# Side-chain swaps in a minibinder against bacterial acyl carrier protein

The starting design is a 76-residue minibinder that lays two helices against a bacterial acyl carrier protein.

Target sequence: MLRRQQLRRFILENYLFTDEQCALGDDDSFLEREILDSTGIMELILFLEEQYGITVEEQEMTPDNLDSVSRLLDYLQRKQSAIAVGH

Starting design: GRLRRRKRRILDRAFRRAIRIFLYYRRRMARAGGRGAERLFRQFMAELAEAEADRDALLREARADWLREGGTDDDD

This is the structural model for those sequences.
């Protein structure tokens, strides 16, 4: 719930320039909808690292992980679970 | 459809190219001082712009090829 709100706010405010929730579906592809360009992808990665205290590894920088709100939520779930287990 | 799958491959390849450019310049900018970092940043932005222009050209080509083969705007 909180992660979803944070991710949606980041995208809506910085790339769609609106607070209208209907402007962004959770399964919308950032690439296909041209919501993020190359700079936007990198800003997203930096936002994830700062906001969630993780390191996004090079092999994790993929559209499967990063190309929608739903994909980001699944990625963050896996990433934070892996950190906890490796503890 | 076939057009959407071709476009997806173009977008994924461009994504990976952008990531390689990002990682290369991030590493070097972290080591550079003042003027060096500014020059590297301009080079970084120029390479990203070239990668996006190449991506856009491939997307236009894919759509043009699709239309020549009898495809329509609504078929994908």
């Amino acid at each position: 719930m909180l992660r979803r709100q944070q991710l949606r706010r980041f995208i809506l405010e910085n790339y769609l320039f609106t607070d209208e929730q209907c402007a962004l579906g959770d399964d919308d592809s950032f690439l296909e909808r041209e919501i993020l360009d190359s700079t936007g992808i990198m800003e997203l990665i930096l936002f994830l690292e700062e906001q969630y205290g993780i390191t996004v590894e090079e092999q994790e920088m993929t559209p499967d992980n990063l190309d929608s709100v739903s994909r980001l939520l699944d990625y963050l779930q896996r990433k934070q679970s892996a950190i906890a287990v490796g503890h | 459809g076939r057009l959407r799958r071709r476009k997806r491959r173009i977008l994924d390849r461009a994504f990976r190219r952008a990531i390689r450019i990002f990682l290369y310049y991030r590493r070097r900018m972290a080591r550079a001082g003042g003027r060096g970092a500014e020059r590297l940043f301009r080079q970084f932005m120029a390479e990203l712009a070239e990668a996006e222009a190449d991506r856009d050209a491939l997307l236009r080509e894919a759509r043009a090829d699709w239309l020549r083969e009898g495809g329509t705007d609504d078929d994908d």

All structures and binding effects here are computed rather than measured.

The binder's first helix makes most of the contact. Its Arg4 and Arg8 form salt bridges with target Glu32, and Arg8 also reaches target Asp67. Further along, binder Leu11, Phe15, Ile19, Phe22 and Leu23 cover a largely nonpolar target surface that includes Leu31, Ile41, Met42, Met61 and Pro63. From the second helix, Phe44 and Leu48 meet target Met42, while Glu52 hydrogen-bonds to target Ser38.

Each mutant carries one swap in the binder and is compared with the reference, the best design up to that point.

## 1. Arg8Ile

Arg8Ile is expected to reduce affinity sharply. The arginine bridges target Glu32 and Asp67, whereas isoleucine only grazes Glu32. Elsewhere, binder Ala18 gains contact with target Ser38, and binder Leu48 loses target Met42. The salt bridges appear to be worth much more than any relief from repulsion by nearby target Arg71.

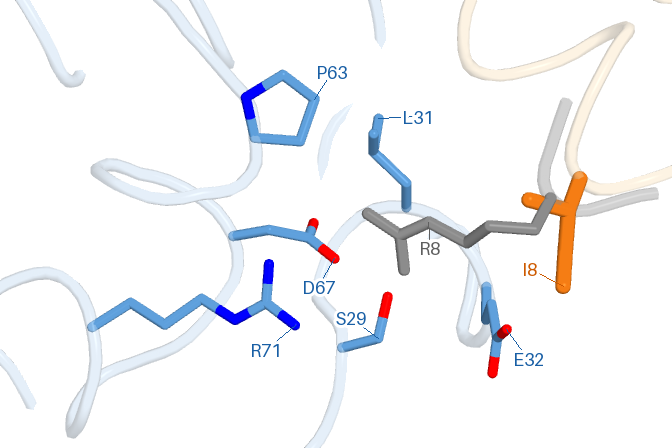
Arg8Ile, with the old side chain in gray, the new one in orange, and target residues including Glu32, Asp67 and Arg71 in blue. Throughout, dashed lines are the polar contacts of just the one model drawn; some don't hold up in repeat predictions, and the text doesn't count them.

## 2. Leu23Val

Leu23Val is computed to be favorable, and this mutant becomes the reference. Leucine lies against target Glu58 and Met61. In this model valine keeps the Glu58 contact, while binder Phe22 picks up target Met61. The shorter side chain may let its aromatic neighbor settle more closely.

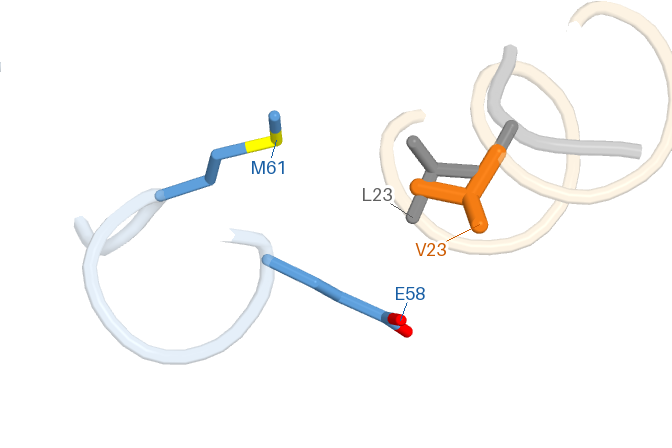
Leu23Val beside target Glu58 and Met61.

## 3. Leu48Phe

On the Val23 reference, Leu48Phe is expected to reduce affinity, so leucine stays. Leucine now only brushes target Ser38, Thr39 and Met42, and the ring makes fuller contact with each. That looks like better packing, so the contacts do not explain the result.

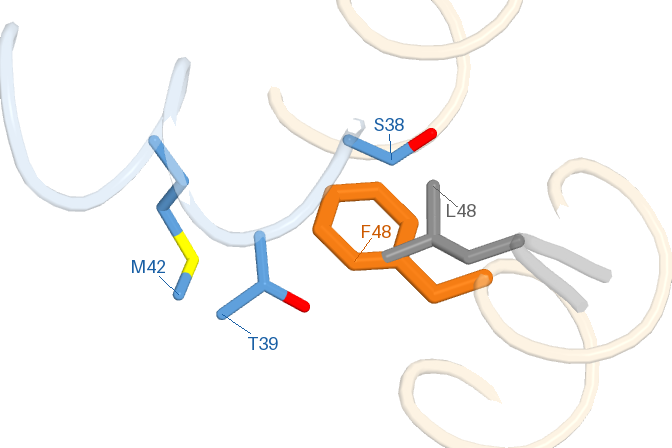
Leu48Phe with target Ser38, Thr39 and Met42.

## 4. Glu52Asp

Glu52Asp is expected to enhance affinity and is carried forward with Val23. Aspartate preserves the hydrogen bonds to the side chain and backbone of target Ser38. It no longer presses against target Asp37, although the like charges remain close, and binder Leu48 settles onto target Ser38. The shorter acid plausibly supplies the same bonds with less crowding.

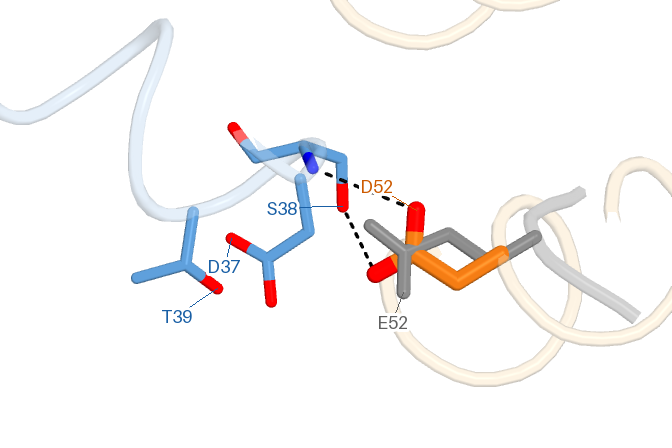
Glu52Asp next to target Asp37, Ser38 and Thr39.

## 5. Arg4Lys

Predicted affinity is essentially unchanged by Arg4Lys, and the reference keeps arginine. The salt bridge to target Glu32 goes, and lysine finds no lasting partner. That particular bridge seems dispensable, at least while the position stays positive.

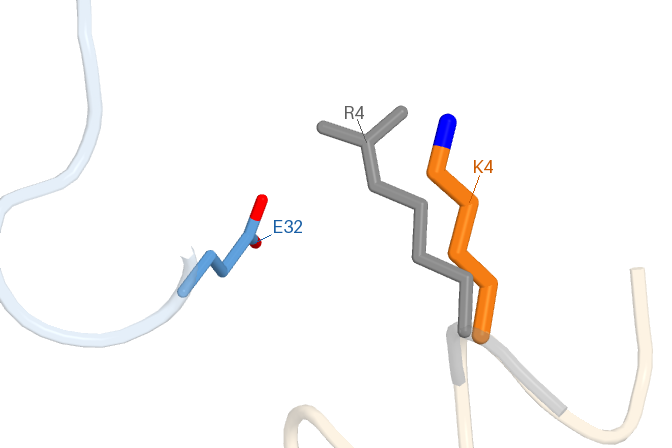
Arg4Lys near target Glu32.

## 6. Arg4Asn

The Arg4Asn swap is computed to be unfavorable. Like lysine, asparagine gives up the bridge to target Glu32 without replacing it. Binder Val23, which touches target Met61 in the current reference, also loses that contact. Since lysine is tolerated, a positive charge near this acidic patch may help even without a fixed pairing.

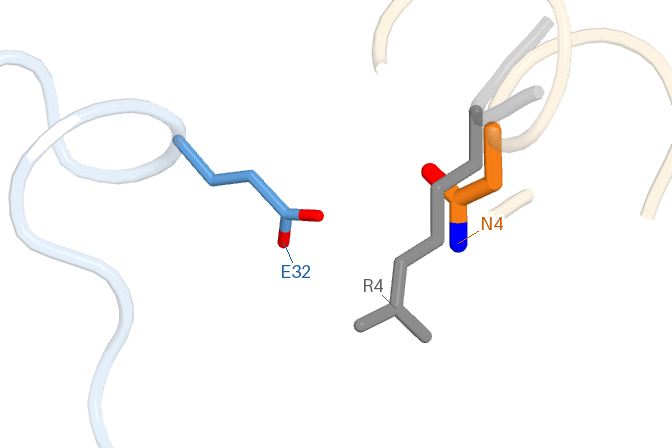
Arg4Asn near target Glu32.

## 7. Leu48Lys

With Leu48Lys, affinity is expected to fall. Leucine's contact with target Ser38 gives way to a hydrogen bond with target Thr39 and contact with Met42. The new bond may not repay the cost of drawing a charged group partly out of water beside a methionine.

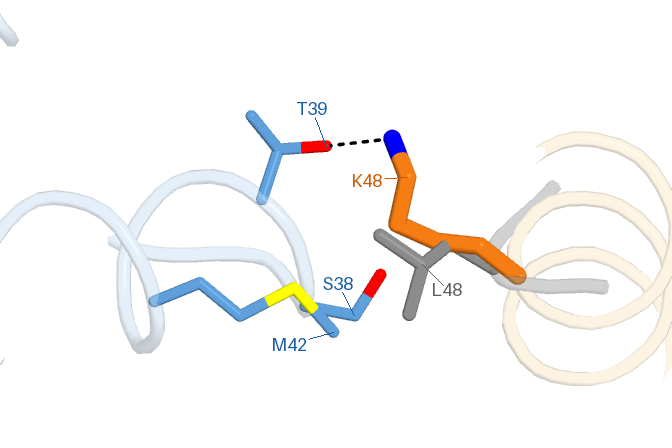
Leu48Lys facing target Ser38, Thr39 and Met42.

## 8. Phe15Trp

Phe15Trp is computed to be roughly neutral, so phenylalanine remains. Its ring sits among target Leu31, Ile41, Met61, Thr62, Pro63 and Leu66. Tryptophan keeps most of this, exchanging the packing against Met61 for a hydrogen bond to that residue's backbone. The site seems to accept a larger aromatic without rewarding it.

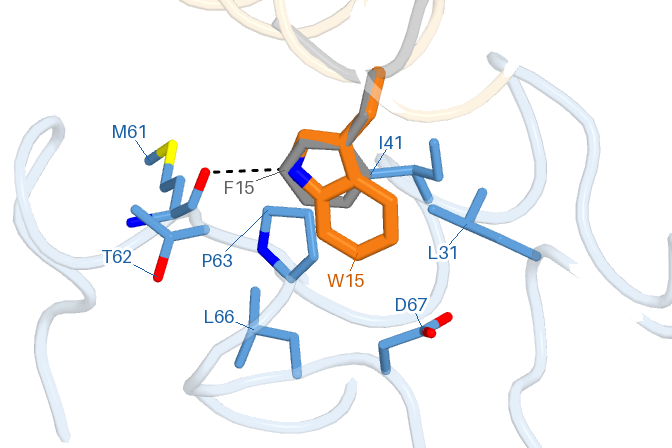
Phe15Trp among target residues including Leu31, Ile41, Met61 and Pro63.

## 9. Ile19Phe

A large loss of affinity is expected from Ile19Phe. Isoleucine rests on target Met61, but the mutant cannot be placed reliably on the target, so its contacts are unknown. A rigid ring may simply be too bulky here.

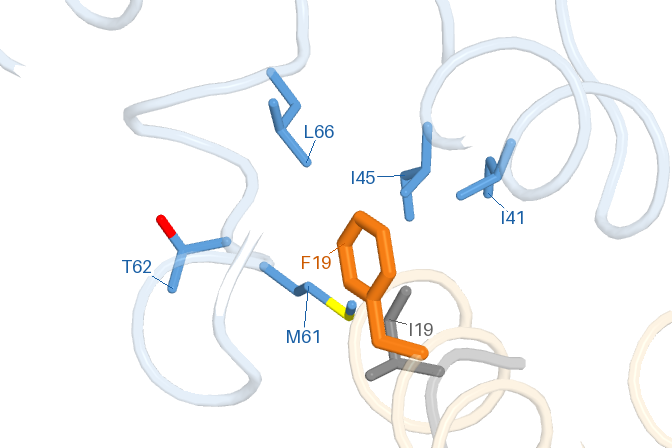
Ile19Phe with target Ile41, Ile45, Met61, Thr62 and Leu66.

## 10. Asp52His

Asp52His is computed to be strongly unfavorable. Aspartate hydrogen-bonds to the side chain and backbone of target Ser38, whereas histidine yields no dependable model of the complex. Both acids tried here make those bonds, which suggests that a carboxylate suits this site in a way an imidazole ring cannot.

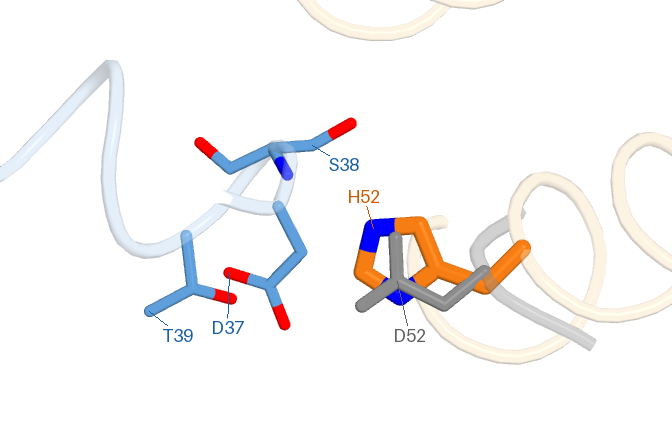
Asp52His beside target Asp37, Ser38 and Thr39.

## 11. Arg55Lys

Arg55Lys leaves expected affinity about where it is, and the swap is not kept. Arginine only skims target Leu36 and Asp37, and lysine makes no persistent contact. A charge-preserving swap at the rim probably has little to disturb.

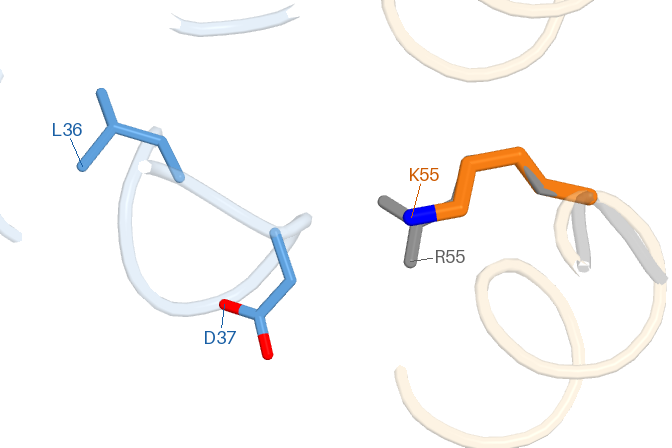
Arg55Lys near target Leu36 and Asp37.

## 12. Ile19Glu

Ile19Glu is expected to reduce affinity greatly. The swap removes the isoleucine lying against target Met61, and the resulting binding geometry is too uncertain to read. A likely cause is the cost of burying a carboxylate on a nonpolar surface.

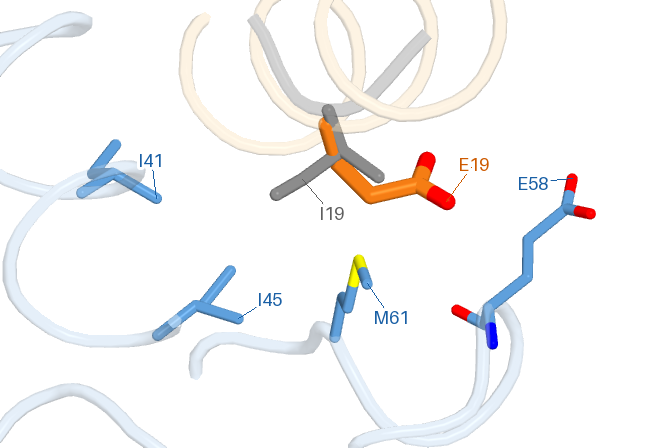
Ile19Glu with target Ile41, Ile45, Glu58 and Met61.

## 13. Phe22Leu

The computed effect of Phe22Leu is unfavorable. Phenylalanine spans target Met42, Ile45, Leu46 and Met61, while leucine reaches only Met42. Binder Val23 also slips off target Met61. Being hydrophobic is apparently not enough, as the patch seems to need the ring's breadth.

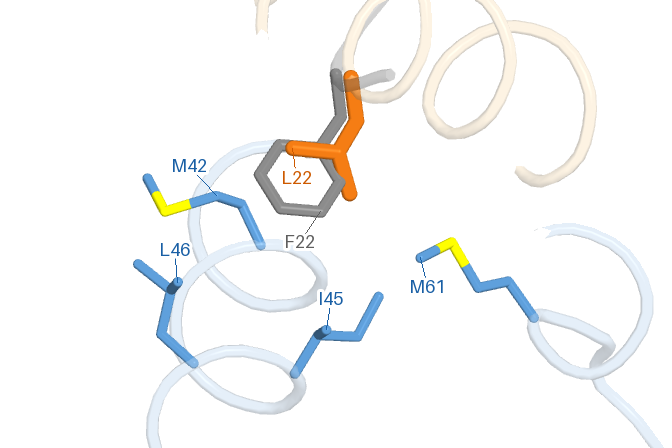
Phe22Leu facing target Met42, Ile45, Leu46 and Met61.

## 14. Val23Arg

Val23Arg is expected to lower affinity. Valine touches target Glu58 and Met61; arginine stays against Glu58 and adds a salt bridge to it, but loses Met61. Surface salt bridges often yield little because water competes for both partners. With leucine also behind valine, this position seems to prefer a compact side chain.

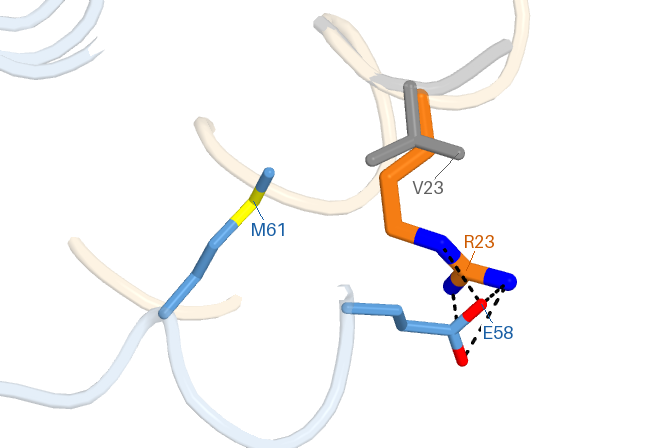
Val23Arg beside target Glu58 and Met61.

## 15. Phe15Gln

Phe15Gln is computed to be highly unfavorable. It removes the ring nestled among target Leu31, Ile41, Pro63 and their neighbors, and no trustworthy bound arrangement emerges. Given that tryptophan is tolerated, the site probably needs a broad nonpolar face, which glutamine lacks.

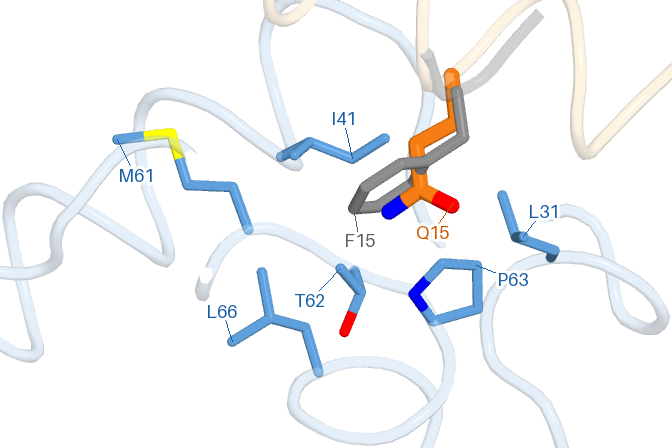
Phe15Gln among target Leu31, Ile41, Met61, Thr62, Pro63 and Leu66.

## 16. Ile19Met

Reduced affinity is expected for Ile19Met. Methionine keeps the contact with target Met61 and extends to Ile41 and Ile45, while binder Asp12 gains target Pro63. However, binder Ala18 leaves target Ser38, and binder Asp52 loses its hydrogen bond to that serine's backbone. The longer side chain may shift the binder's seating, with its flexibility and lack of charge making it less damaging than phenylalanine or glutamate.

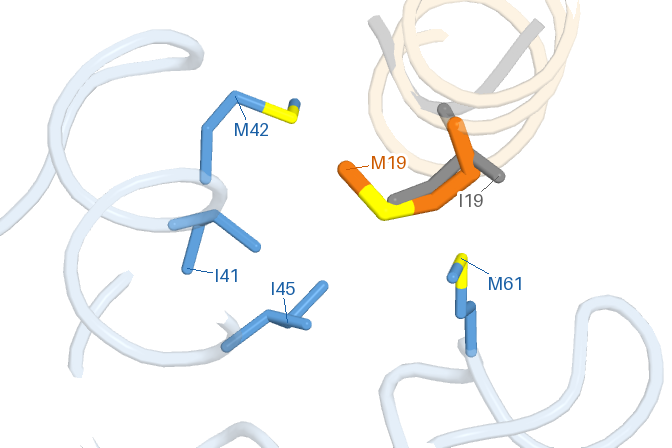
Ile19Met with target Ile41, Met42, Ile45 and Met61.

## 17. Phe22Ser

Phe22Ser is expected to cut affinity severely. Serine retains target Met42 but loses Ile45, Leu46 and Met61. Binder Val23 also loses target Met61, and binder Phe44 loses target Met42. The decline from phenylalanine through leucine to serine suggests that nonpolar bulk here both covers the target and supports neighboring contacts.

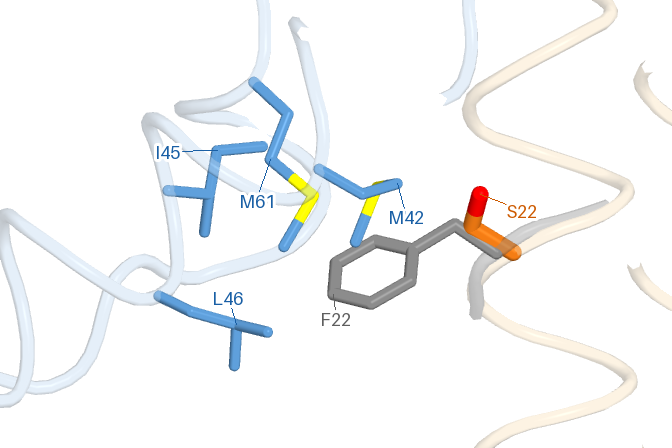
Phe22Ser facing target Met42, Ile45, Leu46 and Met61.

## 18. Leu48Phe

On the reference carrying Val23 and Asp52, Leu48Phe is computed to be favorable and is kept. Leucine rests only on target Ser38, whereas the ring covers Ser38, Thr39 and Met42.

The same swap reaches the same target residues in mutant 3, where it is predicted to be unfavorable. The two backgrounds differ only at binder position 52, one helical turn away. Perhaps the shorter aspartate lets the second helix sit so that the ring fits comfortably.

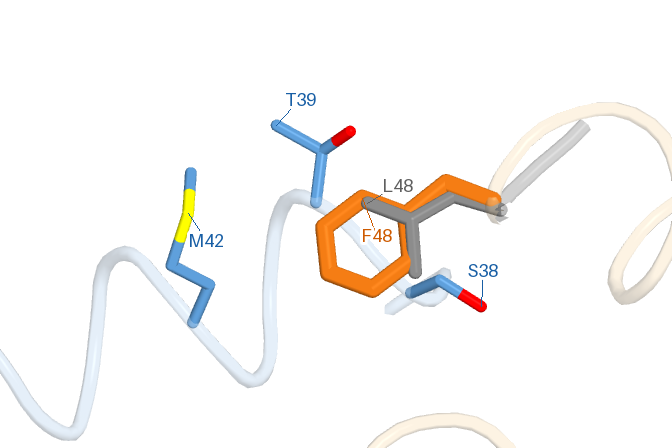
Leu48Phe against target Ser38, Thr39 and Met42.

## The final design and what the target wants

The best design overall: GRLRRRKRRILDRAFRRAIRIFVYYRRRMARAGGRGAERLFRQFMAEFAEADADRDALLREARADWLREGGTDDDD

It combines Leu23Val, Glu52Asp and Leu48Phe, and is expected to bind far better than the start. Its interface is modelled with confidence and also includes a salt bridge from binder Arg26 to target Glu49 and a hydrogen bond from binder Arg8 to target Ser29.

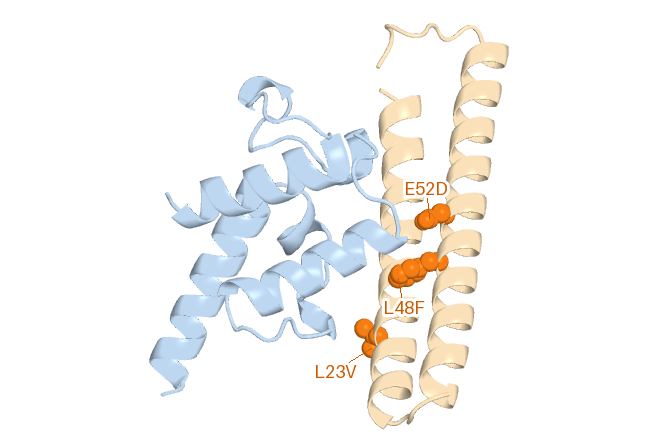
The final complex, with the target in pale blue, the binder in pale orange, and the swapped side chains Val23, Phe48 and Asp52 as orange spheres.

The predictions favor a closely fitted nonpolar face on the binder's first helix. Position 15 does best with an aromatic, phenylalanine or tryptophan, among target Leu31, Ile41 and Pro63. Position 22 favors phenylalanine across target Met42, Ile45, Leu46 and Met61. Beside target Met61, compact branched side chains do best: isoleucine at binder position 19 and valine at 23.

Around that core, the models favor arginine at binder position 8 for target Glu32 and Asp67, and a positive charge at position 4. On the second helix they favor aspartate at 52 to hydrogen-bond with target Ser38 and, once that is present, phenylalanine at 48.

They argue against smaller or polar replacements for the rings at binder positions 15 and 22, longer or charged side chains at 19 and 23, loss of charge at 4 or 8, lysine at 48 and histidine at 52. Added contacts alone are a poor guide to predicted affinity on this target, and a side chain is best judged together with its neighbors.